Q: The target is a bacterial DnaA N-terminal domain-containing protein: MSESITLNLPYDLADSEWAKVTAVYESMGDWVPGQAVACWFGPLDSSNFVAASVEPSGLLLEGNVDPLLFRGWVTKLCAKLTLALGREVYDAEV

The starting antibody Fv is: VH: EVQLVQSGAEVKKPGSSVKVSCKASGGTFRDYAISWVRQAPGQGLEWMGVIIPYRDETNYAQKFQGRVTITADESTSTAYMELSSLRSEDTAVYYCARAPAYVSPFHLIYWGQGTLVTVSS VL: NFMLTQPHSVSESPGKTVTISCTRSSGSIGKFDVQWYQQRPGSAPTTVIYENNKRNSGVPDRFSGSIDSSSNSASLTISGLKTEDEADYYCQSYEVLAVVVVFGGGTKLTVL

The two are predicted to dock like this:
Amino acid sequence: MSESITLNLPYDLADSEWAKVTAVYESMGDWVPGQAVACWFGPLDSSNFVAASVEPSGLLLEGNVDPLLFRGWVTKLCAKLTLALGREVYDAEV
Amino acid sequence: EVQLVQSGAEVKKPGSSVKVSCKASGGTFRDYAISWVRQAPGQGLEWMGVIIPYRDETNYAQKFQGRVTITADESTSTAYMELSSLRSEDTAVYYCARAPAYVSPFHLIYWGQGTLVTVSS
Amino acid sequence: NFMLTQPHSVSESPGKTVTISCTRSSGSIGKFDVQWYQQRPGSAPTTVIYENNKRNSGVPDRFSGSIDSSSNSASLTISGLKTEDEADYYCQSYEVLAVVVVFGGGTKLTVL
Repeated sequence: MSESITLNLPYDLADSEWAKVTAVYESMGDWVPGQAVACWFGPLDSSNFVAASVEPSGLLLEGNVDPLLFRGWVTKLCAKLTLALGREVYDAEV
Repeated sequence: EVQLVQSGAEVKKPGSSVKVSCKASGGTFRDYAISWVRQAPGQGLEWMGVIIPYRDETNYAQKFQGRVTITADESTSTAYMELSSLRSEDTAVYYCARAPAYVSPFHLIYWGQGTLVTVSS
Repeated sequence: NFMLTQPHSVSESPGKTVTISCTRSSGSIGKFDVQWYQQRPGSAPTTVIYENNKRNSGVPDRFSGSIDSSSNSASLTISGLKTEDEADYYCQSYEVLAVVVVFGGGTKLTVL
């Protein structure tokens, strides 16, 4: 089941802000170290995973994951990023 | 200013290995991904793989899987590419290229000068 | 995996404008960034454009990059052509999930 959402992170955050984003990533639970991009639940492009990358449209989250789990997990990610960055983080399509 | 300085040209026999170094200066070494790209005479650019120090990860192009090893030494700010079981078609100029890894490890912004590896008997 | 297709060569006179195309075979060109590299004979590549349309340090503003979703292509445009622009030009993009970097086949620009 492929899932995708784009969050409203600026493409050009300062390095100190990216460090905070990285800390949030590792704090989310089910973090999978050693992948080419940030990854959770399972290895990149496996049957159960979520990956994050910074792309022209924003912070792209995509993966193979249960849709309800994905929504709950993304809600948690948005809350953690909002607190860490001191700016509201949400679905870029709103 | 980010600069990448590579080791000198090498002449190798078929079946041997070559290890090319890429010393980076400027910026914090761990914040950048380093890709290796080769170019055979008269040919285009061919990506070989990437090392991403801040994620402790290395990825290889399928064509080179099993023959290429990419490593990095943070204490010397140096990346290495080793290609084994060399063949004459591995004769090429080998480049390292550096990307700002936080945004994308795939943006090859800074390039080394290239290292010619000639494989001949 | 995907391919990036460029014309093998283009030519134009000094002072004129040239556009080099880069067409992606599968997946949207706009989903991931496109880079452009210049390689003069006997030299290493240098980055001219990154992140679709951003000029690298020291690159003149007569170089510009663009994306066209309808043709699924990227373009490098060089206005006010100079003889020093004569070089090979490569586009490049990637796939995140497959962890792959792809270069176009390259375009030889001749300034006549």

A: All structures and all shifts in binding described here are predictions, not measurements.

Q: Numbering each chain sequentially, the first round makes VL V96N, in CDR-L3. What happens?

A: It is predicted to weaken binding sharply. The valine rests against target V37 and S53, whereas the asparagine variant cannot be placed reliably on the target. Asparagine is similar in size but polar, so the site probably needs a nonpolar surface. The start remains the working design.

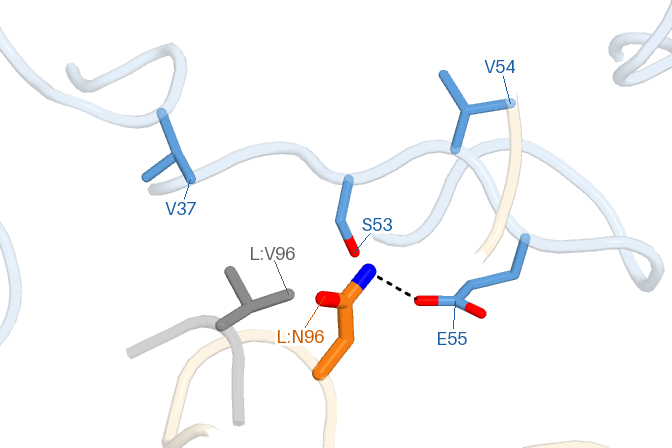
VL V96N is shown with the old side chain in gray, the new one in orange, and target V37, S53, V54 and E55 in blue. Here and below, any dashes link polar atoms that lie close in one sampled model; the text follows the consensus of the predictions, so the two can differ.

Q: What about VL V96W at the same position?

A: That also comes out far behind in the prediction, again without a trustworthy binding arrangement. Tryptophan is hydrophobic but much larger than valine. Together, the two variants suggest a snug space beside target V37 and S53 that suits a small nonpolar group. Valine stays.

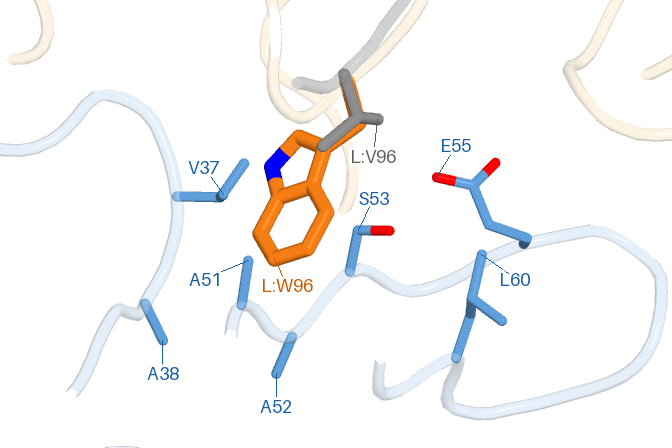
VL V96W is overlaid on the earlier design's pose, near target V37, A38, S53 and L60.

Q: How does VL D33F, in CDR-L1, fare?

A: It is predicted to boost binding greatly. The aspartate hydrogen-bonds to target Y11 and touches P56, but its negative charge lies close to that of target E55. Phenylalanine gives up the hydrogen bond and lies against all three residues, while VL K54 also comes into contact with target Y11. Replacing charge repulsion with a broad ring surface likely explains the gain. VL F33 enters the working design.

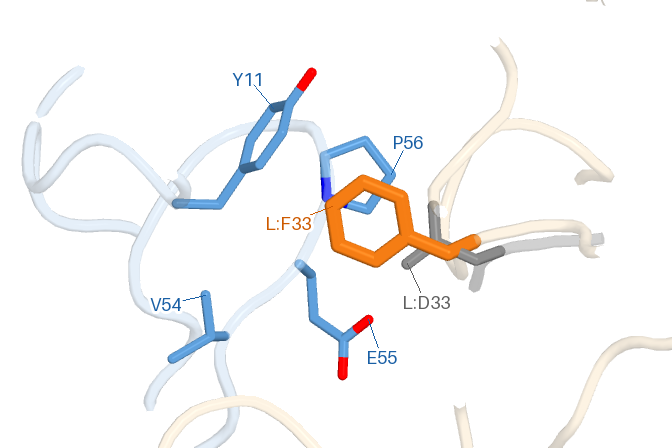
VL D33F is shown with target Y11, V54, E55 and P56.

Q: And if that position then becomes isoleucine, VL F33I?

A: The change is computed to be unfavorable. Isoleucine still meets target Y11 and P56 but loses E55, and VL K54 parts from target Y11. Added contacts from VH R55 to target Q35 and A36 do not compensate. Hydrophobicity alone seems insufficient, since a branched chain covers less of this patch than a flat ring. Phenylalanine is kept.

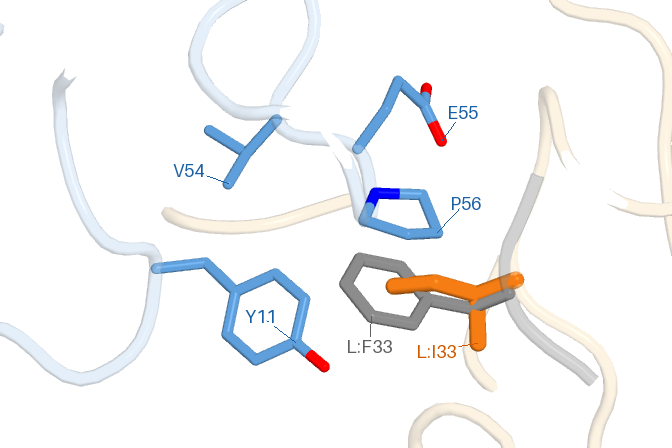
VL F33I appears beside target Y11, V54, E55 and P56.

Q: What does VH V103T do in CDR-H3?

A: It is predicted to be harmless, with no real benefit. Threonine has nearly the shape of valine and sits against the same target residues, W18 and V54. The site apparently tolerates a hydroxyl when the shape is preserved. The working design retains valine.

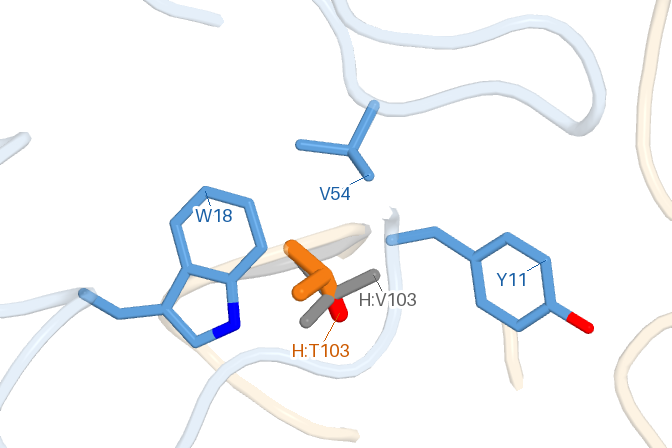
VH V103T is drawn with target Y11, W18 and V54.

Q: This round pairs VH Y102I in CDR-H3 with VL N52Y in CDR-L2. What is the result?

A: The pair is predicted to diminish binding severely. VH Y102 leans on target W18, while isoleucine only grazes target T22. At VL 52, tyrosine turns a glancing contact with target P56 into a fuller one, and VH R55 picks up target G34. Losing the aromatic contact could be costly, as could accommodating the new tyrosine, but this round cannot separate them. Neither is kept.

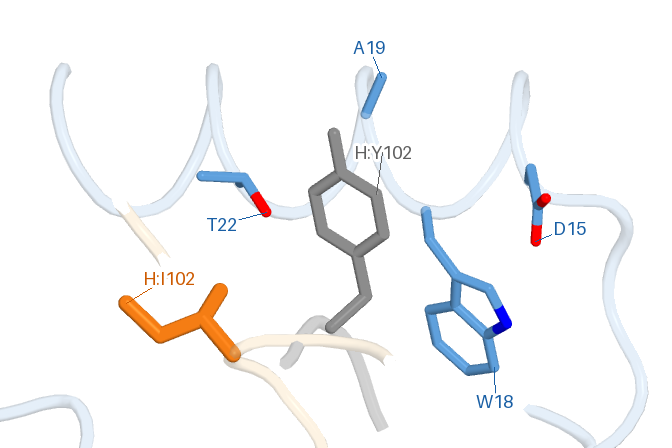
VH Y102I is shown near target D15, W18, A19 and T22.

Q: Back in CDR-L1, what follows from VL F32R?

A: It is predicted to strengthen binding. Phenylalanine simply lies against target E55. Arginine preserves that contact and adds salt bridges to target E55 and E62, while VL L97 gains contact with target D45. A long, positively charged side chain plausibly suits this acidic patch better than a neutral ring. VL R32 joins F33 in the working design.

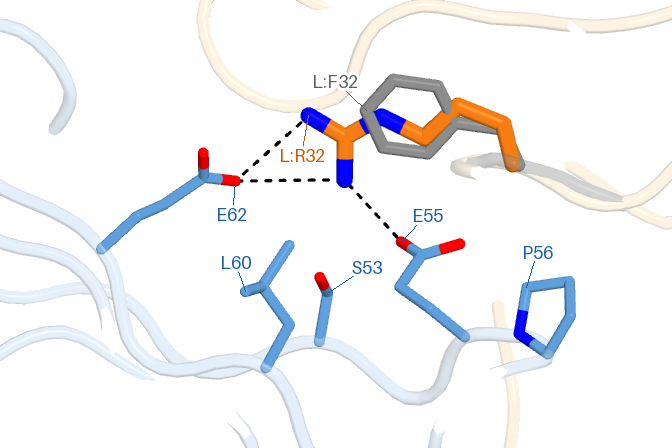
VL F32R appears with target S53, E55, L60 and E62.

Q: Next door, how does VL F33W compare?

A: It comes out about level in the prediction. Like phenylalanine, tryptophan covers target Y11, E55 and P56, and it exchanges packing against target V54 for a hydrogen bond to that residue's backbone. Either aromatic side chain appears to serve, with no net reward for the added bond. Phenylalanine stays.

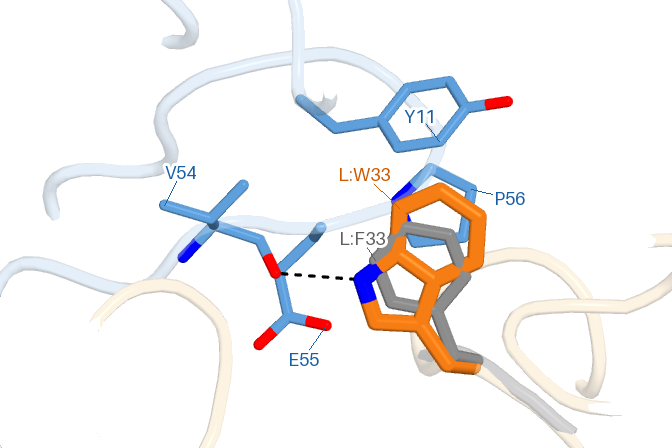
VL F33W is drawn beside target Y11, V54, E55 and P56.

Q: What about VH R55M, in CDR-H2?

A: That is predicted to be harmful. Arginine touches target V37 in the working design, and methionine touches both V37 and W31, so the contacts do not explain the loss. Arginine's charge or hydrogen-bonding ability may matter, and it is retained.

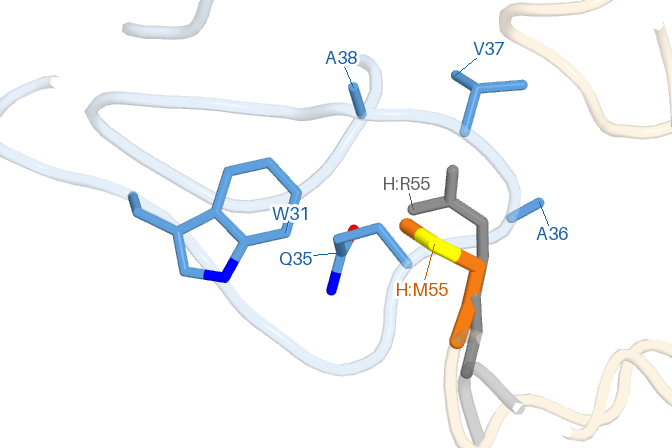
VH R55M is shown among target W31, Q35, A36, V37 and A38.

Q: And VH R55V?

A: Valine is likewise predicted to weaken binding. It contacts target G34 instead of V37, and VL L97 loses touch with target D45. With both a long and a short hydrophobic replacement falling behind, arginine's polar tip looks more relevant than its length alone. The working design is unchanged.

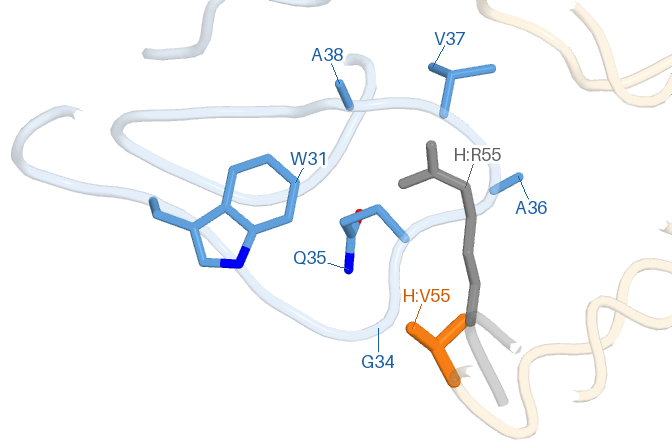
VH R55V appears near target W31, G34, Q35 and V37.

Q: Suppose VL F33L and VL L97H, in CDR-L1 and CDR-L3, are made together?

A: The combination is computed to be highly unfavorable. Beforehand, VL F33 covers target Y11, V54, E55 and P56, and VL L97 meets target D45, F49 and E62. Afterward, the modelled complex is too uncertain for contacts to be read. Removing a ring at one site and adding polarity at the other could both hurt, but neither can be singled out. Both changes are dropped.

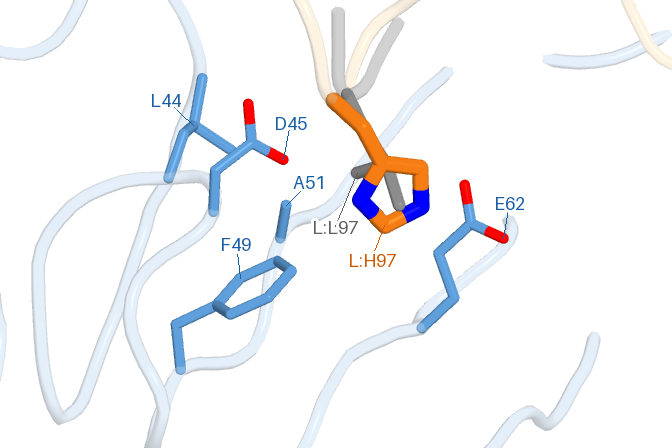
VL L97H is drawn with target L44, D45, F49, A51 and E62.

Q: What does VL F33K do on its own?

A: It is predicted to diminish binding greatly. Lysine reaches target Y11 and P56 and hydrogen-bonds to the V54 backbone, but it loses contact with E55 and forms no salt bridge there. VH V103 also loses target V54, although VH Y102 gains target D15 and VH F106 gains target V37. Despite the nearby acid, this position seems to need a ring more than a positive charge. Phenylalanine remains.

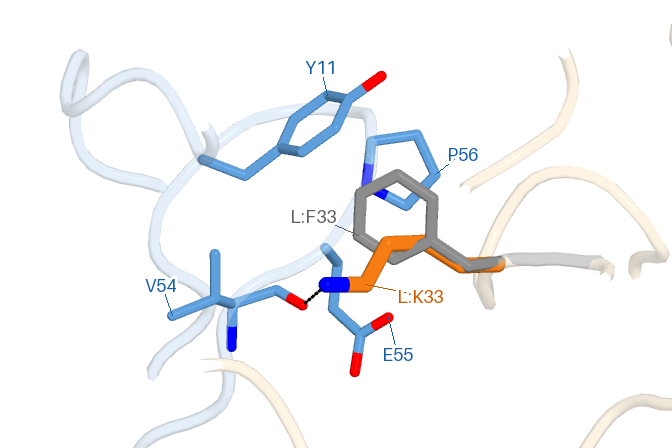
VL F33K is shown alongside target Y11, V54, E55 and P56.

Q: How does VH E57L, in CDR-H2, turn out?

A: It is computed to be about neutral. Glutamate lies along target loop residues G34 and Q35, and leucine keeps both while adding A36. The negative charge therefore seems dispensable, and the extra nonpolar contact brings no evident advantage. The change is not carried forward.

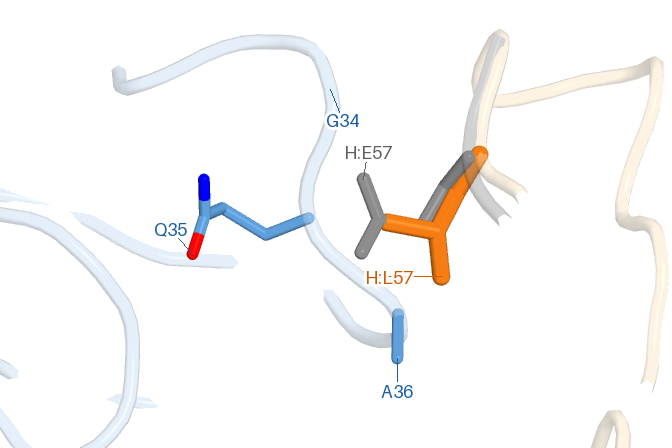
VH E57L appears beside target G34, Q35 and A36.

Q: What happens with VH Y102N?

A: It is predicted to leave binding much the same, so tyrosine stays. Asparagine gives up the contact with target W18 and only brushes target D15, which suggests the ring is not essential. The earlier loss with VH Y102I and VL N52Y is thus hard to blame on the missing ring alone. Isoleucine itself, the VL change or their combination could be responsible.

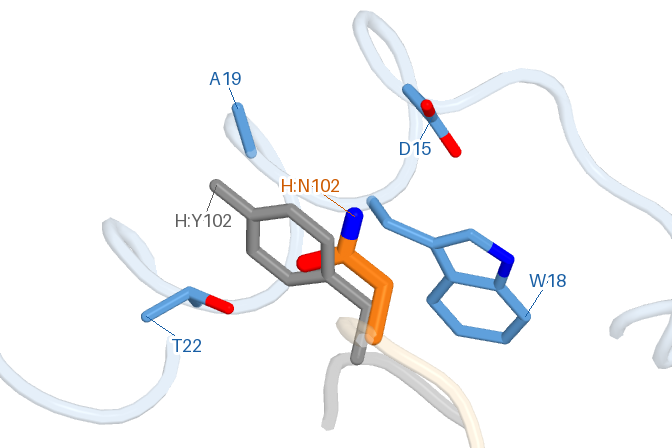
VH Y102N is drawn near target D15, W18, A19 and T22.

Q: And VL L97Y, in CDR-L3?

A: It comes out behind in the prediction. Tyrosine keeps leucine's contacts with target D45, F49 and E62, adds target M1, and hydrogen-bonds to E62. Those contacts do not account for the decline, though a larger, more polar group may fit less comfortably beside target F49. Leucine is kept.

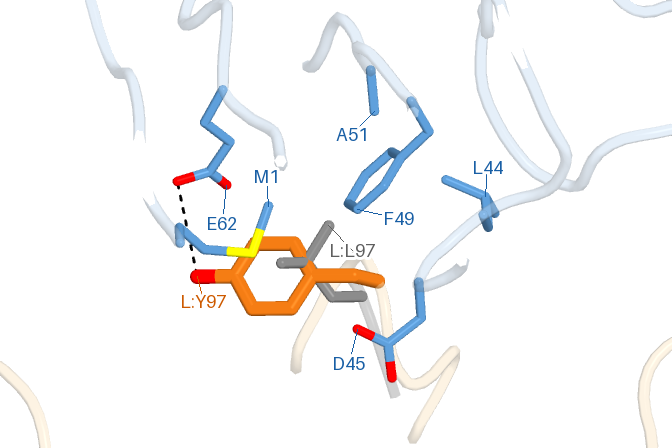
VL L97Y is shown with target M1, D45, F49 and E62.

Q: What comes of combining VH E57A in CDR-H2 with VH P100Y in CDR-H3?

A: Together they are predicted to be helpful, and both enter the working design. Alanine keeps target Q35 but lets go of G34. Where proline has no consistent target contact, tyrosine rests on target D15 and hydrogen-bonds to its backbone. VH Y54, Y102 and F106 gain contacts with target T22, A19 and V37, respectively, while VL L97 loses target D45. Replacing a rigid proline may let the loop settle against the target helix, but neither change is tested alone, so the credit belongs to the pair.

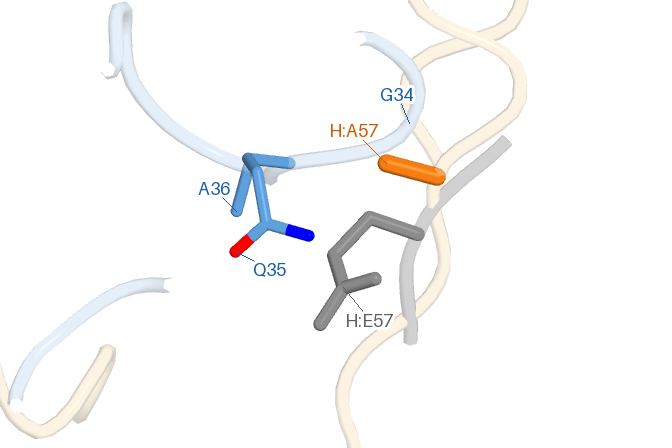
VH E57A appears with target G34, Q35 and A36.

Q: Which design ranks highest overall?

A: The one carrying VL D33F, VL F32R, VH E57A and VH P100Y. It comes out far ahead of the start in the prediction, and its interface is modelled with confidence. Its sequence is: VH: EVQLVQSGAEVKKPGSSVKVSCKASGGTFRDYAISWVRQAPGQGLEWMGVIIPYRDATNYAQKFQGRVTITADESTSTAYMELSSLRSEDTAVYYCARAYAYVSPFHLIYWGQGTLVTVSS VL: NFMLTQPHSVSESPGKTVTISCTRSSGSIGKRFVQWYQQRPGSAPTTVIYENNKRNSGVPDRFSGSIDSSSNSASLTISGLKTEDEADYYCQSYEVLAVVVVFGGGTKLTVL

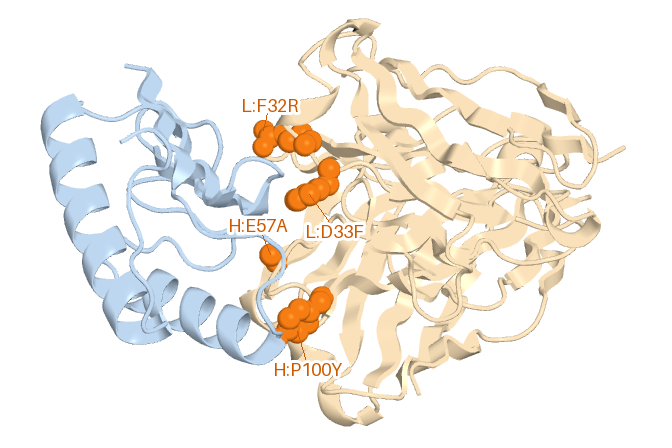
The whole final complex is shown with the target in pale blue, the binder in pale orange, and side chains that differ from the start as orange spheres.

Q: What does this target want from a binder?

A: The predictions favor an aromatic ring at VL 33, phenylalanine or tryptophan, spread over target Y11, E55 and P56. Beside it they favor arginine at VL 32, pairing with target E55 and E62 in a polar network that includes VL K31 and Y94. In CDR-L3 they prefer modest aliphatic groups: valine at VL 96 against target V37 and S53, and leucine at VL 97 against target F49.

On VH, they favor arginine at 55, which in the final model hydrogen-bonds to the target backbone at G34 and V37, and tyrosine at 100, against target D15, together with alanine at 57. VH 103 accepts valine or threonine against target W18 and V54, and VH 102 tolerates asparagine.

They argue against aspartate, lysine or isoleucine at VL 33, polar or bulky replacements at VL 96 and 97, and hydrophobic substitutes for VH R55. Matching each site's shape and charge appears to matter more than simply adding contacts.